# Designing a minibinder against an Ada DNA repair metal-binding domain

The target is a bacterial Ada DNA repair metal-binding domain-containing protein.

Target sequence: MDEDALYDAFLARDAAHNGTVWAGVTSTGIYCRFTCTARKPLRKNTRFFNSPEAARAAGLRACKRCDPDSA

Starting minibinder: GRHHLSAAEADRAYDMAMDVAELQGQDNEELHLSLDRLIGILWDAEDAARAGRYSYEKYRAANILRAFESVVKEFPEVAEPLKDIIDIIRAAQ

Predicted complex (target, then binder):
């Protein structure tokens, strides 16, 4: 799935990707589940990761609202 | 004063800042990024409080307050939305 489609799913808070793809918000330095209730970032400040470990390796930290490391 | 936000205060401020950012929309990119920076600062303040790292200058309530006041100075329209958060930070100062 291309990243533009992932971003649209992220904006829609689509649960289909929970547990398989994580969204990194470079403007906050925080990574989230797609279903996080927080404001969605600008597209240019959004990255996608296949694991929480990959997001942490990129320097991001877990969102305290959606707790993306939990199952 | 206490000089630092407690973990509970930082967590509350973080959650409030997320709500404020949601309400501001995305039409003003500079404001969007400025609010995101404040959210990151509050994340770090909560993390520092939980770890007991109160000696770090950047996590002092006064420094966090200056960051919030700077955003309000640049974007006066967020003075009212951020007021309750600023009050929390001032009380910890």
């Amino acid at each position: 799935m291309d990243e533009d489609a992932l971003y649209d799913a992220f904006l829609a808070r689509d649960a289909a990707h929970n547990g398989t793809v994580w969204a990194g918000v470079t403007s906050t330095g925080i990574y989230c589940r797609f279903t996080c209730t927080a404001r969605k970032p600008l597209r240019k400040n959004t990255r996608f990761f296949n694991s929480p470990e990959a997001a942490r390796a990129a320097g991001l930290r877990a969102c305290k609202r959606c707790d993306p490391d939990s199952a | 004063g206490r000089h630092h936000l407690s973990a509970a205060e930082a967590d509350r401020a973080y959650d409030m800042a997320m709500d404020v950012a949601e309400l501001q929309g995305q039409d003003n990119e500079e404001l969007h990024l400025s609010l995101d920076r404040l959210i990151g600062i509050l994340w770090d303040a909560e993390d520092a409080a939980r770890a007991g790292r109160y000696s770090y200058e950047k996590y002092r309530a006064a420094n966090i307050l200056r960051a919030f006041e700077s955003v309000v100075k640049e974007f006066p329209e967020v003075a009212e939305p951020l007021k309750d958060i600023i009050d929390i930070i001032r009380a910890a100062q």

All structures and changes in binding described here are computational predictions, not measurements.

## Mutant 1: Ala21Val, Glu29Asp, Asp44Lys

In the starting design, our first reference, Ala21 on helix 1 touches target Arg39 and hydrogen-bonds to it through its backbone. On helix 2, Glu29 lies against target Leu42 and forms a salt bridge with target Lys44, while Asp44 pairs with target Arg61.

Computed binding goes down, and the mutant has no reliable placement. A lysine facing target Arg61 is a plausible cause, though the shorter acid or the branched valine could also contribute.

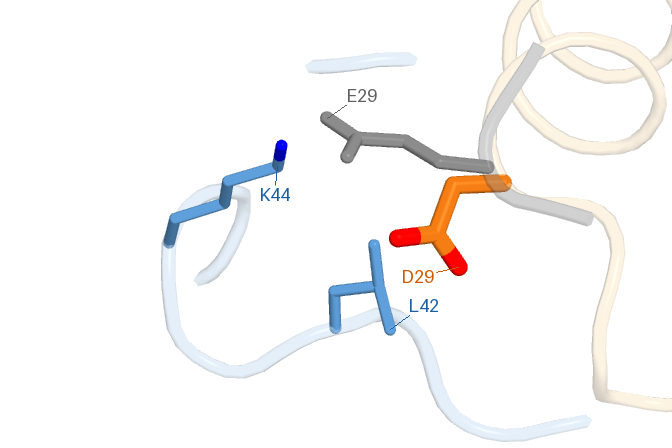
Glu29Asp near target Leu42 and Lys44, with the old side chain in gray, the new one in orange and target residues in blue. The close-ups each come from a single predicted structure, whose polar contacts are dashed; the text counts only contacts that most of the models share.

## Mutant 2: Asp15Asn, Glu46Lys

Asp15, on helix 1, holds target Arg65 through a salt bridge and a backbone hydrogen bond. Glu46, on helix 2, rests against target Lys64.

Predicted affinity is much lower, and the binding mode is uncertain. Removing both acids and adding a lysine probably suits this basic patch poorly.

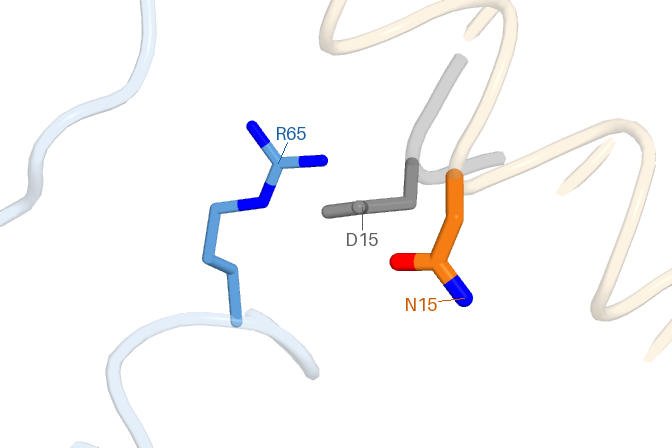
Asp15Asn beside target Arg65.

## Mutant 3: His32Phe

His32, on helix 2, touches target Arg39, Pro41 and Leu42, and hydrogen-bonds to that arginine through both side chain and backbone.

The predicted effect is negative, with no dependable model of the complex. Phenylalanine cannot make the side-chain hydrogen bond, and its larger rigid ring may fit badly against this target loop.

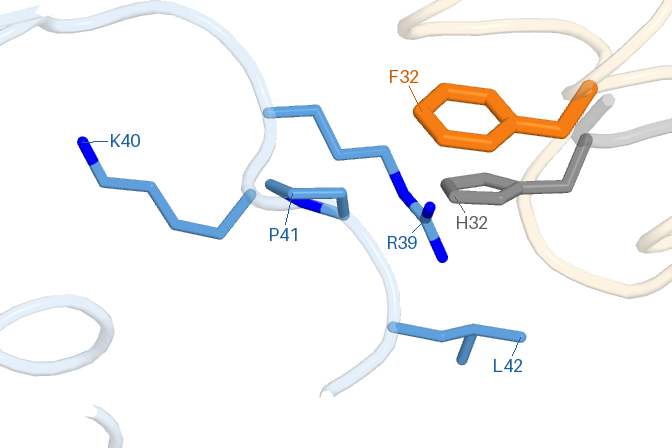
His32Phe with target Arg39, Lys40, Pro41 and Leu42.

## Mutant 4: Trp43His

Trp43, on helix 2, covers target Ile30, Arg61 and Lys64 and hydrogen-bonds to the backbone of target Ala62.

This substitution is predicted to stabilize the complex, and the mutant becomes the reference. His43 keeps all those contacts, while binder Leu33 reaches target Leu42 and binder Asp47 gains a salt bridge with target Lys64. The smaller ring still offers an NH donor and may let the helix settle more favorably.

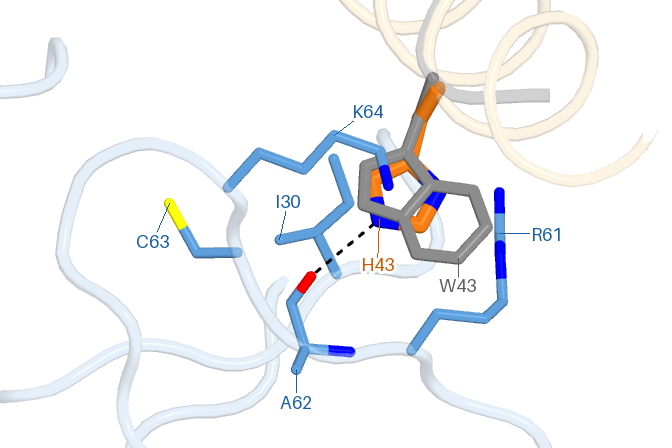
Trp43His among target Ile30, Arg61, Ala62 and Lys64.

## Mutant 5: Arg2Lys, Asp15His

Arg2 sits in the N-terminal loop without lasting target contact. Asp15 still has its salt bridge and backbone hydrogen bond to target Arg65.

Computed binding goes up, so both substitutions carry forward. His15 keeps the backbone bond and trades the salt bridge for packing against the arginine, while Lys2 stays clear of the target. His15 is the likelier contributor, though it is not tested alone.

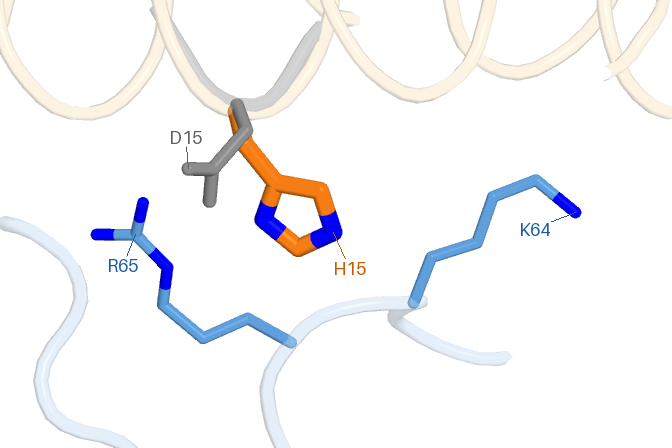
Asp15His near target Lys64 and Arg65.

## Mutant 6: Glu29Arg, Asp36Asn, Glu46Pro

All three acids lie on helix 2. Glu29 contacts target Leu42 and Lys44, and Glu46 touches target Lys64. Asp36 sits against target Ser27 and Thr28, hydrogen-bonding to the serine and forming a salt bridge with target Arg39.

Predicted affinity falls sharply, and no clear pose emerges. Lost charge complementarity and a proline within the helix are both likely liabilities.

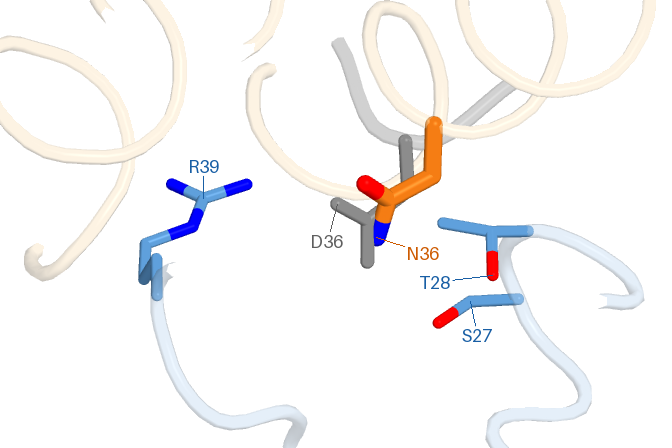
Asp36Asn, overlaid on the earlier design's pose, with target Ser27, Thr28 and Arg39.

## Mutant 7: Ala21Tyr, His32Arg

Both Ala21 and His32 hydrogen-bond to target Arg39, and His32 also leans on that arginine and target Leu42.

The pair is predicted to destabilize the complex strongly, leaving its geometry unresolved. Tyrosine may crowd the target arginine, and Arg32 may repel it.

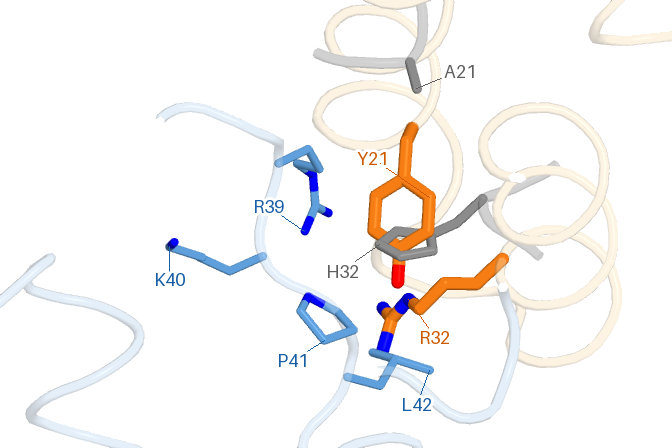
His32Arg and Ala21Tyr around target Arg39, Lys40, Pro41 and Leu42.

## Mutant 8: His32Met, Gly40Ala

His32 spans target Arg39 and Leu42. Gly40, further along helix 2, only grazes target Thr28 and Arg61.

The predicted effect is positive, making this the new reference. Met32 loses the side-chain hydrogen bond but keeps the backbone bond and the packing, and Ala40 now rests on target Thr28. Binder Gln26 gains a hydrogen bond to the backbone of target Lys40, while binder Ala21 and Gln24 lose their backbone bonds to target Arg39. Flexible methionine may mold to the loop, and alanine may fill a gap and steady the helix, but their contributions cannot be separated.

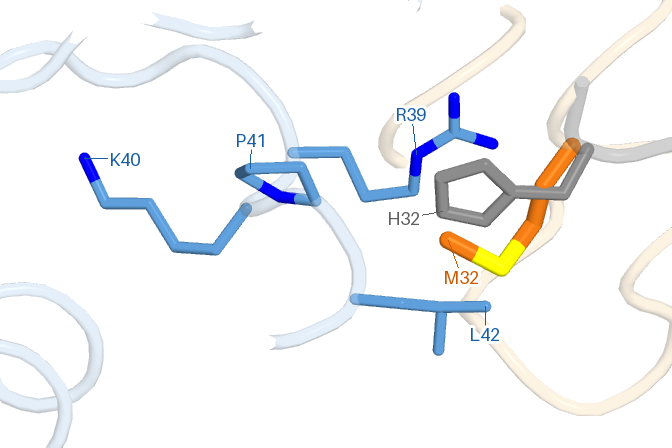
His32Met beside target Arg39, Lys40, Pro41 and Leu42.

## Mutant 9: Gln26Asp, Arg53Gly, Glu57Lys

Gln26, in the loop between helices 1 and 2, touches target Arg39 and hydrogen-bonds to the backbone of target Lys40. Loop residues Arg53 and Glu57 have no persistent target contacts.

Predicted affinity is higher, and all three join the reference. None of the new residues holds a contact with the target, so the contacts do not explain the gain.

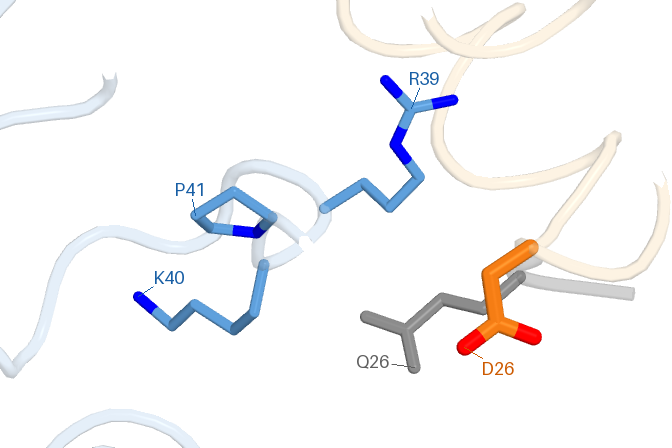
Gln26Asp near target Arg39, Lys40 and Pro41.

## Mutant 10: Gly25Tyr, Met32Phe, Ala40Trp

Loop residue Gly25 just brushes target Arg39. Met32 lies against target Arg39 and Leu42, and Ala40 against target Thr28.

Computed binding goes down steeply, without a trustworthy pose. These aromatics probably need more room than is available, consistent with the earlier result for Phe32 alone.

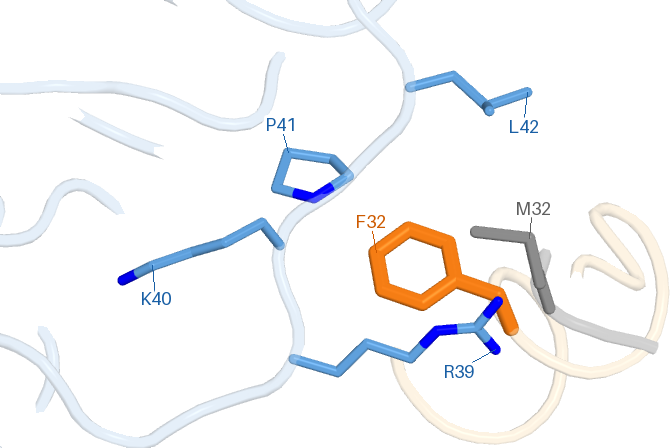
Met32Phe with target Arg39, Lys40, Pro41 and Leu42.

## Mutant 11: Glu22Pro, Asp36Leu

Glu22, on helix 1, forms a salt bridge with target Arg13, touches target Arg39 and hydrogen-bonds to its backbone. Asp36 engages target Ser27, Thr28 and Arg39.

The predicted effect is strongly negative, and the binder's position is uncertain. Neither replacement can form a salt bridge, and proline may also distort the helix.

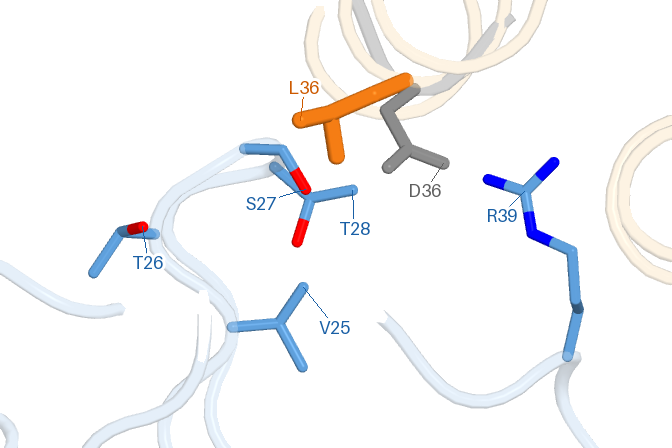
Asp36Leu, superimposed on the earlier design's pose, near target Ser27, Thr28 and Arg39.

## Mutant 12: Met32Arg, His43Tyr

Met32 contacts target Arg39 and Leu42. His43 sits on target Ile30, Arg61 and Lys64 and bonds to the backbone of target Ala62.

Predicted affinity is lower. Tyr43 keeps those contacts and adds a backbone hydrogen bond to target Lys64. Arg32 keeps its packing and bonds to the backbone of target Lys40, but brings positive charge close to target Arg39, which loses its salt bridge with binder Asp36. Binder Tyr14 also loses its hydrogen bond to target Lys64. These costs may outweigh the gains, which include a salt bridge from binder Glu46 to that lysine.

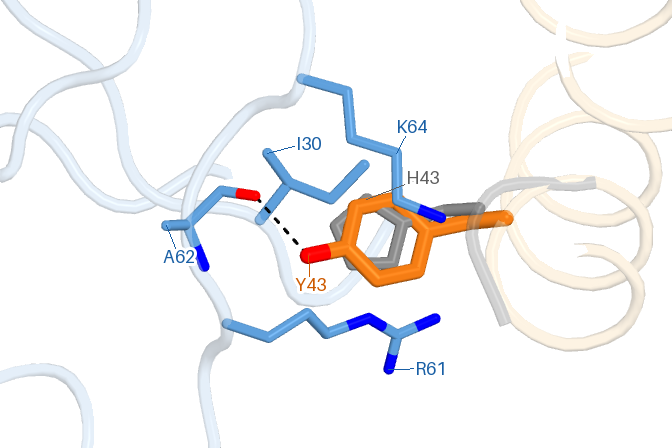
His43Tyr among target Ile30, Arg61, Ala62 and Lys64.

## Mutant 13: Tyr14Lys, Glu29Phe, Met32Leu

Tyr14, on helix 1, touches target Lys64 and hydrogen-bonds to its backbone. Glu29 pairs with target Lys44 and, like Met32, contacts target Leu42.

Computed binding drops heavily, and the complex cannot be modelled reliably. Lys14 may repel the target lysine, and Phe29 cannot form the salt bridge, so little can be concluded about Leu32.

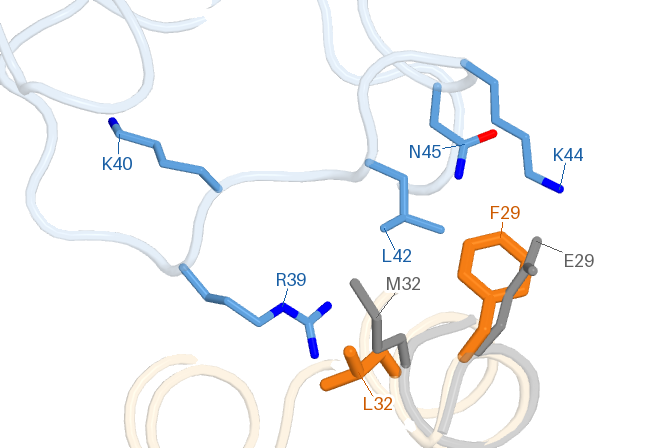
Met32Leu and Glu29Phe, placed on the earlier design's pose, near target Arg39, Leu42 and Lys44.

## Mutant 14: Met32Gln, His43Phe, Lys57Glu

Met32 reaches target Arg39 and Leu42, His43 bonds to the backbone of target Ala62, and Lys57 has no regular target partner.

This combination is predicted to destabilize the complex markedly. Gln32 hydrogen-bonds to target Arg39 but leaves target Leu42, and Glu57 stays out of contact. Phe43 keeps the packing and gains a backbone bond to target Lys64, but its ring has no donor for target Ala62. Binder Tyr14 loses its hydrogen bond, and binder Met18 leaves target Ala38. The losses at both ends of the interface probably add up.

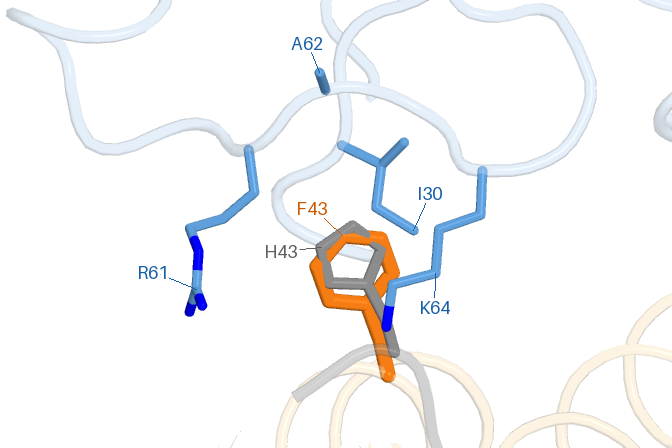
His43Phe with target Ile30, Arg61, Ala62 and Lys64.

## Mutant 15: Gly25Thr, Asp47Asn

Gly25 makes only glancing contact with target Arg39. Asp47, on helix 2, forms a salt bridge with target Lys64.

Predicted affinity is far lower. Asn47 offers the lysine only a neutral hydrogen bond, Thr25 makes no lasting contact, and binder Asp36 loses its salt bridge with target Arg39. Weaker charge pairing is a likely cause, though replacing glycine could also strain the loop.

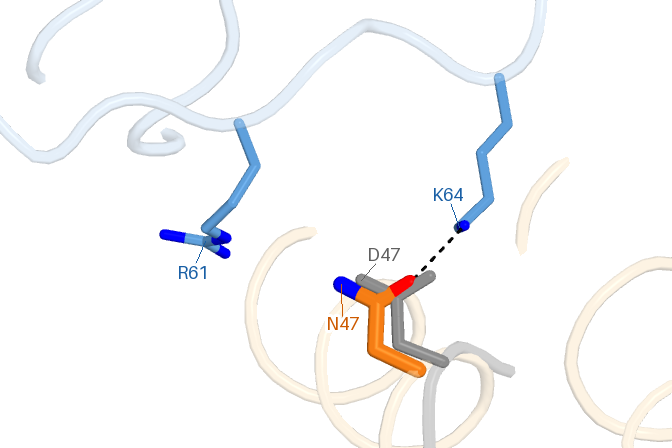
Asp47Asn near target Arg61 and Lys64.

## Mutant 16: Gly25Asp, Met32Gln, His43Gln

Gly25 skims target Arg39, Met32 spans target Arg39 and Leu42, and His43 contacts target Ile30, Arg61, Ala62 and Lys64.

The predicted effect is large and negative. Asp25 finds no partner, and Gln32 again gives up target Leu42. Gln43 bonds to the backbone of target Thr28 instead of Ala62 and leaves target Lys64. Binder Asp11 and His15 pick up that lysine, but binder Tyr14 loses its hydrogen bond to it and binder Glu46 its contact. The glutamines seem to replace the original packing poorly.

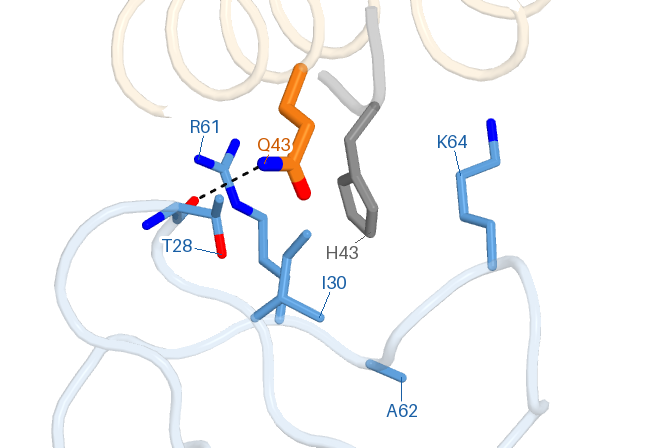
His43Gln among target Thr28, Ile30, Arg61, Ala62 and Lys64.

## Mutant 17: Met18Asp, Ala21Gln, Asp36His

Met18, on helix 1, lies against target Ala38 and Arg65. Ala21 now only skirts target Arg39, while Asp36 forms a salt bridge with it and hydrogen-bonds to target Ser27.

Computed binding goes down substantially, with no settled pose. Shortening Met18 to an acid probably sacrifices nonpolar contact, and His36 lacks the negative charge that suits the arginine.

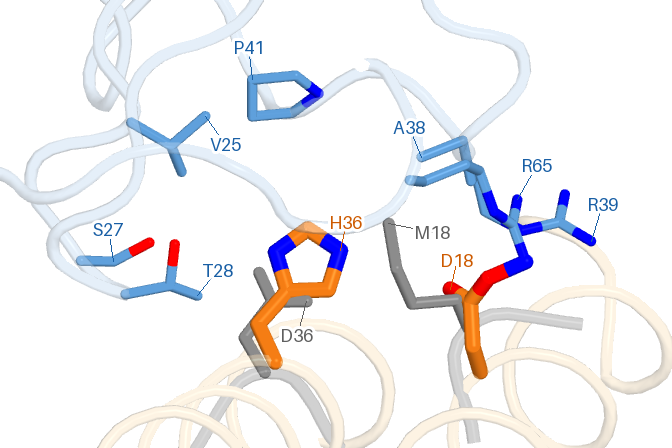
Asp36His and Met18Asp near target Ser27, Thr28, Ala38, Arg39 and Arg65.

## Mutant 18: His15Tyr

His15 rests against target Arg65 and hydrogen-bonds to it through its backbone.

Predicted affinity is much lower. Yet Tyr15 keeps both interactions and adds a hydrogen bond to the backbone of target Lys64, so the contacts do not account for the loss.

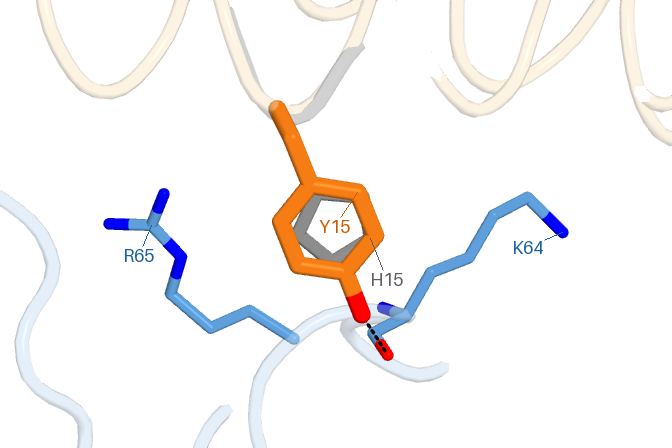
His15Tyr beside target Lys64 and Arg65.

## What the predictions favor

The best design is mutant 9, which combines Arg2Lys, Asp15His, Gln26Asp, His32Met, Gly40Ala, Trp43His, Arg53Gly and Glu57Lys. Its interface is modelled with confidence, and its predicted binding is far better than that of the start.

Final sequence: GKHHLSAAEADRAYHMAMDVAELQGDDNEELMLSLDRLIAILHDAEDAARAGGYSYKKYRAANILRAFESVVKEFPEVAEPLKDIIDIIRAAQ

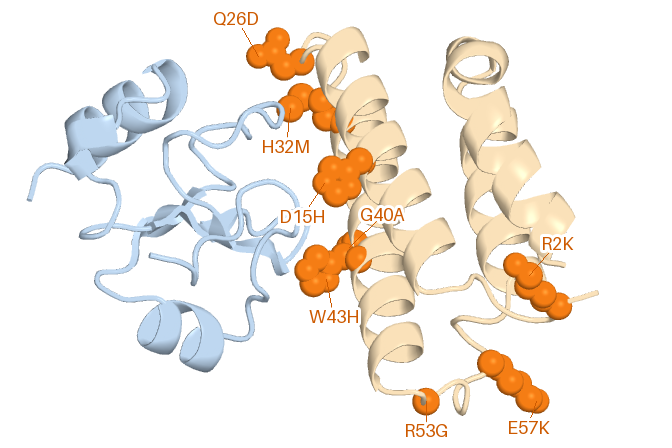
The final complex, with the target in pale blue, the binder in pale orange and side chains that differ from the start as orange spheres.

The predictions favor acids facing this target's basic loops. Binder Asp19 pairs with target Arg65, Glu22 with target Arg13, Glu29 with target Lys44, Asp36 with target Arg39, Asp44 with target Arg61 and Asp47 with target Lys64. Most of the evidence comes from combined substitutions, so no individual salt bridge is shown to be essential.

Between the charges, they favor side chains of modest size. At binder position 43, histidine covers target Ile30 and bonds to the backbone of target Ala62, outperforming tryptophan in a direct comparison. At position 15, histidine against target Arg65 does far better than tyrosine. The best design also has flexible methionines at 18 and 32, against target Ala38 and Leu42 respectively, a small alanine at 40 against target Thr28, and Tyr14 bonding to the backbone of target Lys64.

The predictions argue against positive charges facing the target's arginines and lysines, prolines in the contact helices, and phenylalanine at binder position 32. Bulk at 21 or 40 and replacement of Gly25 also look risky, although these were only tried alongside other substitutions.